User: Which surface of this Streptosporangium DUF11 domain-containing protein does my 65-residue minibinder cover?

Target: MKRHLASVGLLAAIAAPALGWPTAWADPVPSVSISLDDGARDTTPGAENTYTLRLSNQGTARLKRVLLVQSLPPSMTFVKADAGGHVEQDKVAWTVNVPPEKDTIVHLSARVGAVAGAAVQNLATTACARRSATGPVLVCATDINTVTPPEKTAGWVLPVSLASAAVAGLATTALLLRRRRRVQPV

Starting binder: MIDFTFKIDGKYLYAPLPFDSDSKFANKLPMYINYKGKKYLLTVDFEKIDGKNYAIIDLEELDKQ

Backbone model:
Amino acid sequence: MKRHLASVGLLAAIAAPALGWPTAWADPVPSVSISLDDGARDTTPGAENTYTLRLSNQGTARLKRVLLVQSLPPSMTFVKADAGGHVEQDKVAWTVNVPPEKDTIVHLSARVGAVAGAAVQNLATTACARRSATGPVLVCATDINTVTPPEKTAGWVLPVSLASAAVAGLATTALLLRRRRRVQPV
Amino acid sequence: MIDFTFKIDGKYLYAPLPFDSDSKFANKLPMYINYKGKKYLLTVDFEKIDGKNYAIIDLEELDKQ
């Protein structure tokens, strides 16, 4: 309705100064946005951060073989990724297609390592979308958590530790029971 | 991997980019930042001035809602 008229009129004036760069938009950037979020403001050593990476195609053209890449700084250790994401050196990569007006969502879980040296204050990771493996970087998102020492951790550390031990114990028990069945035939 | 430096509320922040220095960029690169429960849009405008490459950076806080 209203805003389109004013904005378009002013942008049309920009097209008039095509002097000096006839291909300024020869490779049009698709209309995309990206978000990266682990649902938390803070993190602490030992935590497992799960990142939701959302690439939104707001344009009318299908985006084929877009490369999504998210950094793994030295303080983060890869745990898992969905949608075929895989580790490449110090980053995780996905190749995705994004239909017009749709989102593609992928997830990365990584563990915060021993960044609890006295000086570590922030943990940052950045995900970017590239038009293709050789194409330009289109858009990026950075998620920054504050690394906090546990000021009031007494009640928090114990329950988390017990839950983790219980899960590990159940998984180990199930595996042992399955192996006993496989070993006992004949 | 390239570190990208920017400033929010008087504090320098570093974001490791998952690309090398030879990567191609769109002429304007929007970079969305989540920090301390706030969202920011950092727009990097890549320009060539007098044969040298520059990155002109504009940062704005997005609406809290």

Advisor: It covers the target strand from Val137 to Ile144, pairing with it through backbone hydrogen bonds, and the neighboring surface around Thr126 and Cys128. All structures and outcomes here are computed predictions, not assay measurements.

User: What do the binder edits Phe19→Met and Met31→Val do?

Advisor: Loop residue Phe19 touches target Cys128 and Val137, while Met31, on the pairing strand, meets target Cys140. The pair is predicted to be advantageous and becomes the current lead. Met19 keeps the Val137 contact, Val31 keeps Cys140, and the binder shifts so that its Ala26 reaches target Leu138. Smaller side chains may let it settle closer.

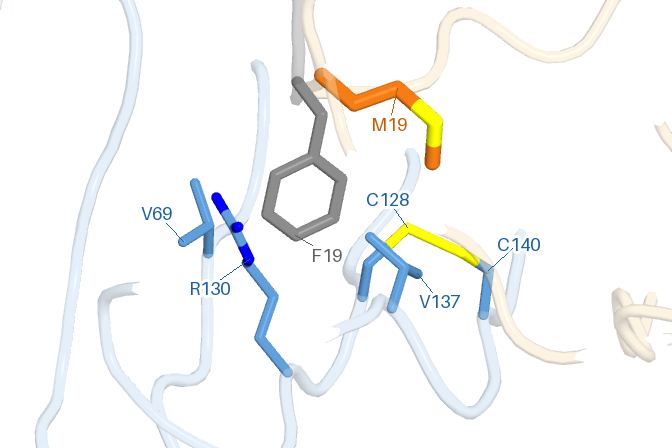
Phe19→Met, with the old side chain gray, the new one orange, and target residues including Cys128 and Val137 blue. These views use one predicted model apiece and draw its polar contacts as dashes; the text counts only contacts that most of the models share.

User: And Met1→Leu with Leu17→Gln?

Advisor: Met1 grazes target Ser71 and Asp90; Leu17, in strand 2, rests against target Thr126 and Cys140. This combination is predicted to be damaging. Leu1 has no steady contact, and Gln17 only brushes target Ser71 and Thr126, suggesting that an amide replaces leucine's nonpolar packing poorly.

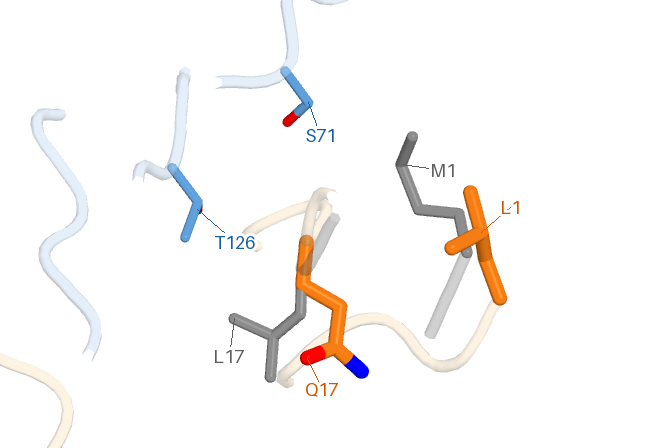
Met1→Leu and Leu17→Gln, with target Ser71 and Thr126.

User: What about Lys24→Asp and Lys36→Asp?

Advisor: Lys24, in strand 3, touches target Pro136 and pairs with Val137; loop residue Lys36 skims target Arg41, Ile144 and Thr146. The edits are predicted to be tolerated, but bring no gain and are not kept. Asp24 retains only the backbone bond, while Asp36 forms a salt bridge with Arg41, perhaps offsetting lost packing.

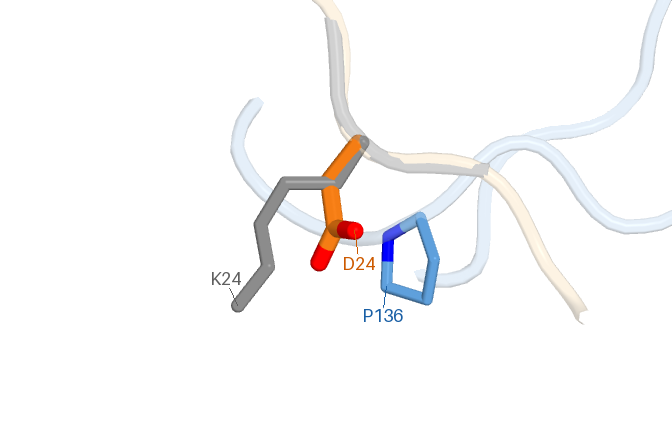
Lys24→Asp beside target Pro136.

User: How about Leu17→Ala with Met19→Phe?

Advisor: Leu17 contacts target Thr126 and Cys140, and Met19 contacts target Val137. The predicted effect is damaging. Phe19 regains target Cys128, but Ala17 merely grazes target Ser71 and Lys91. Alanine may be too short to fill leucine's place.

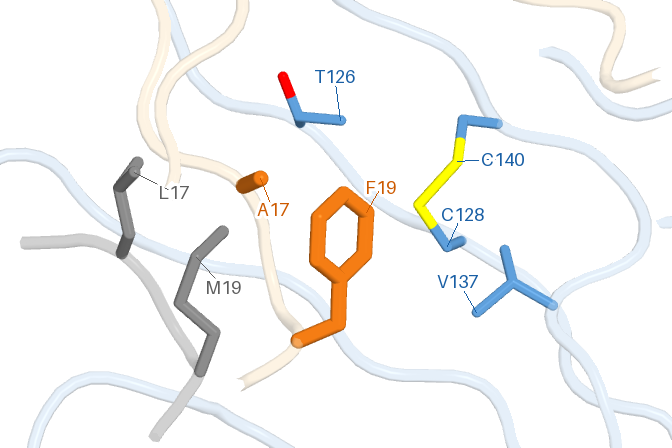
Leu17→Ala and Met19→Phe, with target Thr126, Cys128, Val137 and Cys140.

User: Pro30→Ser and Lys36→Asn?

Advisor: Pro30, on the pairing strand, lies against target Val139 and bonds to the Cys140 backbone; Lys36 lightly touches the target around Arg41. These edits are predicted to be damaging. Ser30 loses both packing and bond, and Asn36 remains peripheral. Proline's rigid ring probably helps align the strands.

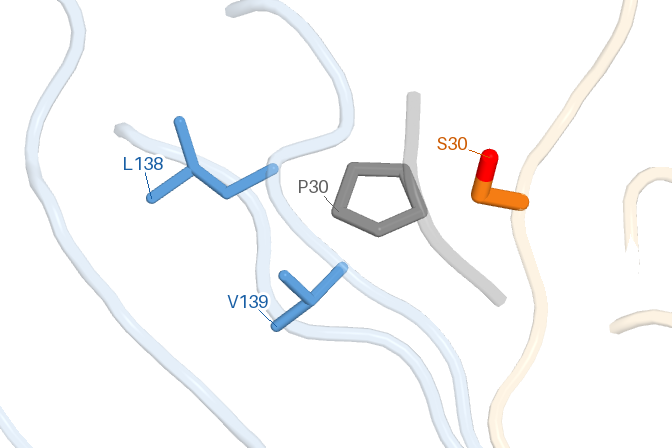
Pro30→Ser near target Leu138 and Val139.

User: What happens with Leu13→Phe and Asn34→Val?

Advisor: Leu13, in strand 2, touches target Asn122 and Ile144. Asn34 pairs with target Thr142 and Ile144 and also hydrogen-bonds to Asp37 and Asp143. Together the edits are predicted to be damaging. Phe13 keeps its partners and Val34 keeps the pairing, but valine's side chain cannot bond to the aspartates, a plausible cost.

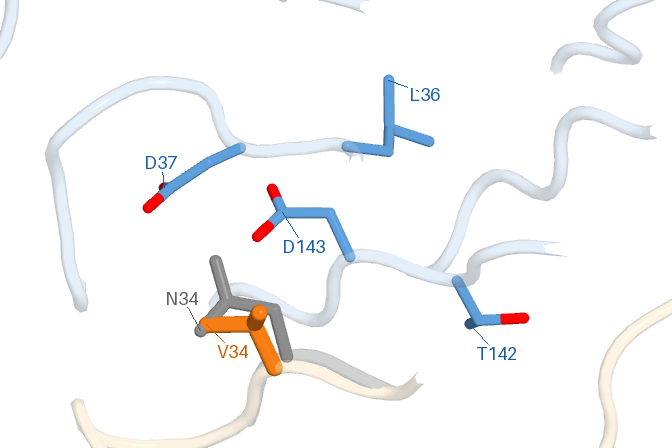
Asn34→Val, with target Asp37, Thr142 and Asp143.

User: And Leu17→Gln with Leu29→Ile?

Advisor: Leu17 sits on target Thr126 and Cys140; Leu29, on the pairing strand, spans target Val137 to Val139. The change is predicted to be damaging. Gln17 retains only Thr126 and Ile29 only Val137, so thinner nonpolar packing may be responsible.

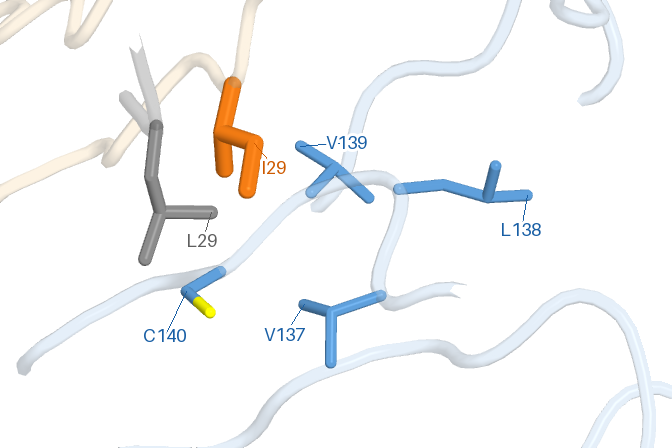
Leu29→Ile along target Val137 to Cys140.

User: What of Phe4→Ile and Ile56→Ser?

Advisor: These residues, in strands 1 and 6, have no steady target contact. The edits are predicted to be advantageous, and this design becomes the current lead. Neither new residue engages the target, but the binder shifts: its Pro16 gains target Thr125, and its Phe25 leaves target Val137 and lies against Pro22 to Ala24. The benefit seems indirect, and the contacts leave its cause unclear.

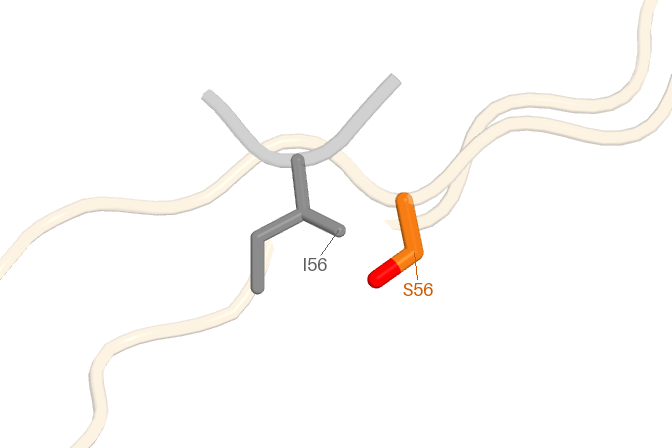
Ile56→Ser, with no target residue close enough to draw.

User: Thr5→Asp with Lys36→Asp?

Advisor: Thr5, in strand 1, has no steady target partner, and Lys36 grazes target Arg41 and Thr146. Against the current lead, the pair is predicted to be damaging. Asp5 finds no partner, and Asp36 bridges to Arg41, but the binder sits differently. Asp36 appeared in a tolerated design, so suspicion falls on Asp5, though the backgrounds differ.

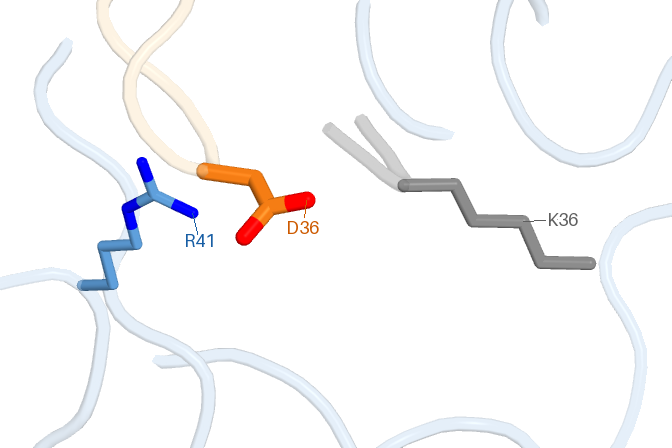
Lys36→Asp beside target Arg41.

User: And Thr5→Asp with Asp45→Tyr?

Advisor: Neither Thr5 nor Asp45, in strand 5, steadily touches the target. This is predicted to be severely damaging. The replacements make no steady contact either, yet binder Leu17 loses target Thr126, and binder Ala26 loses its backbone bond to target Val137. Aspartate suits strands poorly and may disturb the binder's sheet.

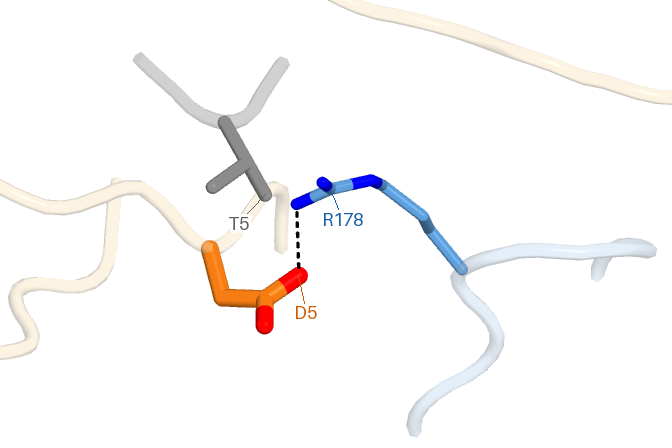
Thr5→Asp, with target Arg178.

User: How do Met1→Pro and Ile57→Val fare?

Advisor: Met1 touches target Ser71, while Ile57, in strand 6, lacks a steady contact. They are predicted to be tolerated, leaving the current lead in place. Pro1 brushes target Asp90, and Val57 gains packing and a backbone bond with target Arg182. These new contacts bring no evident benefit.

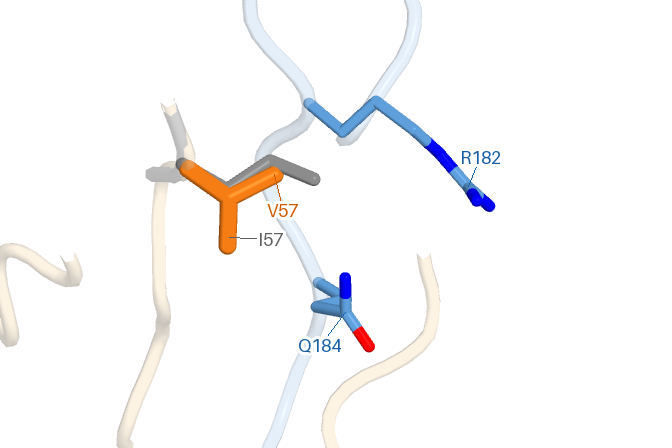
Ile57→Val near target Arg182 and Gln184.

User: What about Thr5→Asp with Pro30→Leu?

Advisor: Thr5 lacks a target partner, whereas Pro30 holds target Val139 and Cys140. The predicted result is severely damaging. Asp5 now meets target Pro73 and Pro74, and Leu30 only skims proline's partners, losing the backbone bond. Disturbed strand pairing is a likely cause, though either edit could contribute.

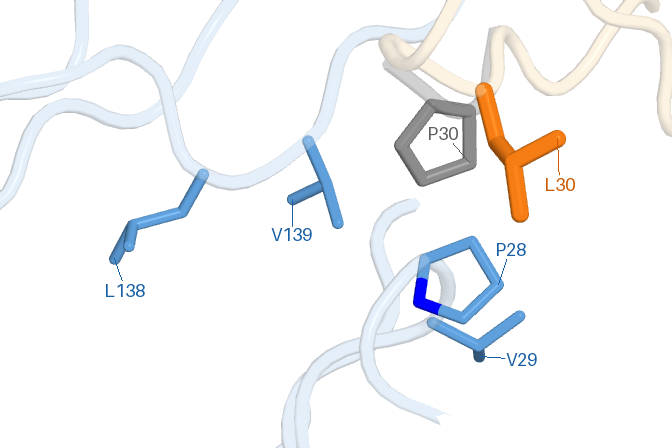
Pro30→Leu, with target Val29, Leu138 and Val139.

User: Ala15→Glu and Tyr35→Trp?

Advisor: Ala15, in strand 2, rests on target Thr142, and Tyr35, on the pairing strand, on target Ile144. The edits are predicted to be highly damaging. Trp35 keeps its partner, but Glu15 moves to target Pro73, and binder Tyr14 and Pro16 lose target Ala124. A long, charged side chain may not fit alanine's space.

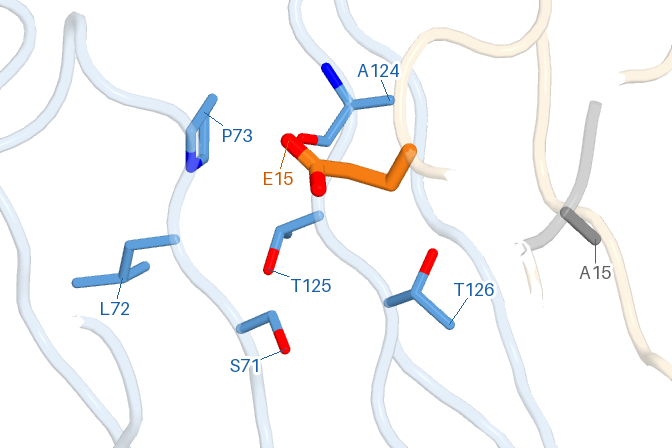
Ala15→Glu, with target Pro73, Ala124 and Thr126.

User: And Pro18→Gly with Phe25→Leu?

Advisor: Loop residue Pro18 nestles among target Val69, Lys91, Thr126 and Cys128. Phe25, in strand 3, covers target Pro22 to Ala24 and makes backbone bonds with Thr23 and Trp25. Replacing both is predicted to be damaging. Gly18 just grazes target Ser71 and Lys91, and Leu25 moves to target Val137. Losing both rings probably sacrifices close packing.

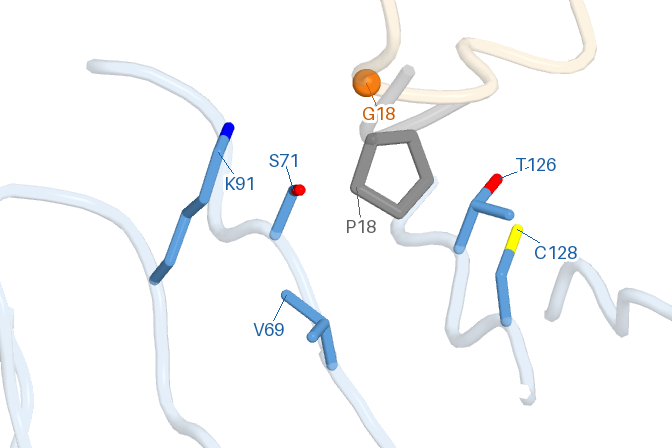
Pro18→Gly among target Val69, Lys91, Thr126 and Cys128.

User: What do Phe25→Met and Val31→Asn do?

Advisor: Phe25 holds that same target loop, and Val31 touches target Cys140. They are predicted to be damaging. Met25 leaves the loop and brushes target Pro136 and Val137, while Asn31 adds hydrogen bonds to target Ala141 and Thr142. Those bonds may not repay the lost loop contacts and the cost of burying an amide.

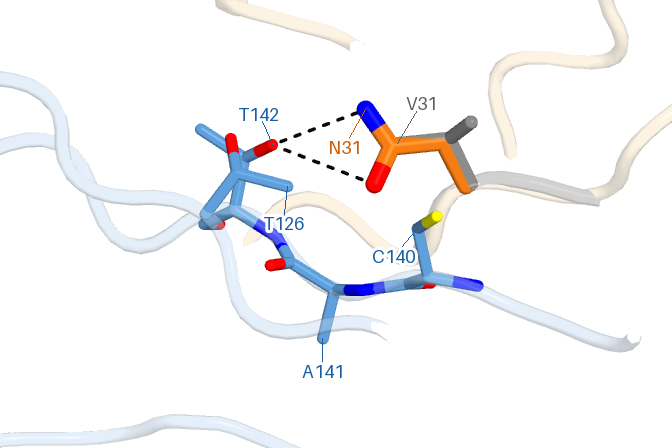
Val31→Asn, with target Cys140, Ala141 and Thr142.

User: Which design is best overall?

Advisor: It carries Phe4→Ile, Phe19→Met, Met31→Val and Ile56→Ser, together predicted to be strongly advantageous over the start, with a confidently modelled interface.

Final binder: MIDITFKIDGKYLYAPLPMDSDSKFANKLPVYINYKGKKYLLTVDFEKIDGKNYASIDLEELDKQ

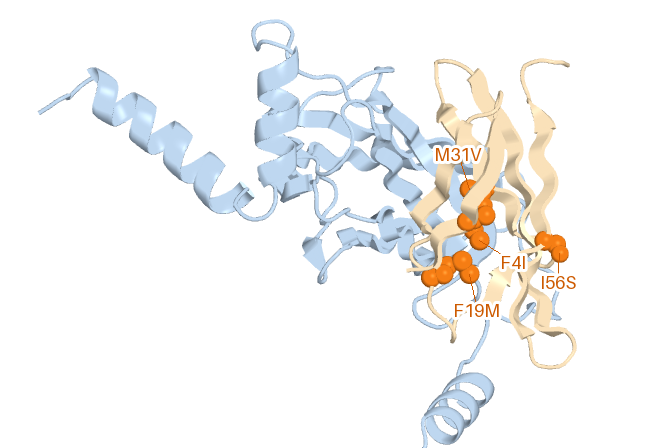
The final complex, with the target pale blue, the binder pale orange and side chains that differ from the start as orange spheres.

User: What does this target want from a binder?

Advisor: The predictions favor a binder strand, residues 29 to 35, paired along target Cys140 to Ile144. It carries nonpolar Leu29 and Val31, rigid Pro30, and Asn34 to hydrogen-bond with target Asp37 and Asp143. Alongside, they favor small Ala15 against target Thr142, nonpolar Leu17 and Pro18 around target Thr126, flexible Met19 on target Val137, and aromatic Phe25 on the target's Pro22 loop. Away from the interface, the binder's smaller Ile4 and Ser56 are favored together.

Because the edits come in pairs, each single-position preference is an inference. The predictions argue against aspartate at binder position 5, bulk or charge at 15, polar or tiny side chains at 17, a nonpolar one at 34, and replacing Pro18 or Pro30. An added salt bridge or hydrogen bond does not by itself ensure better predicted binding.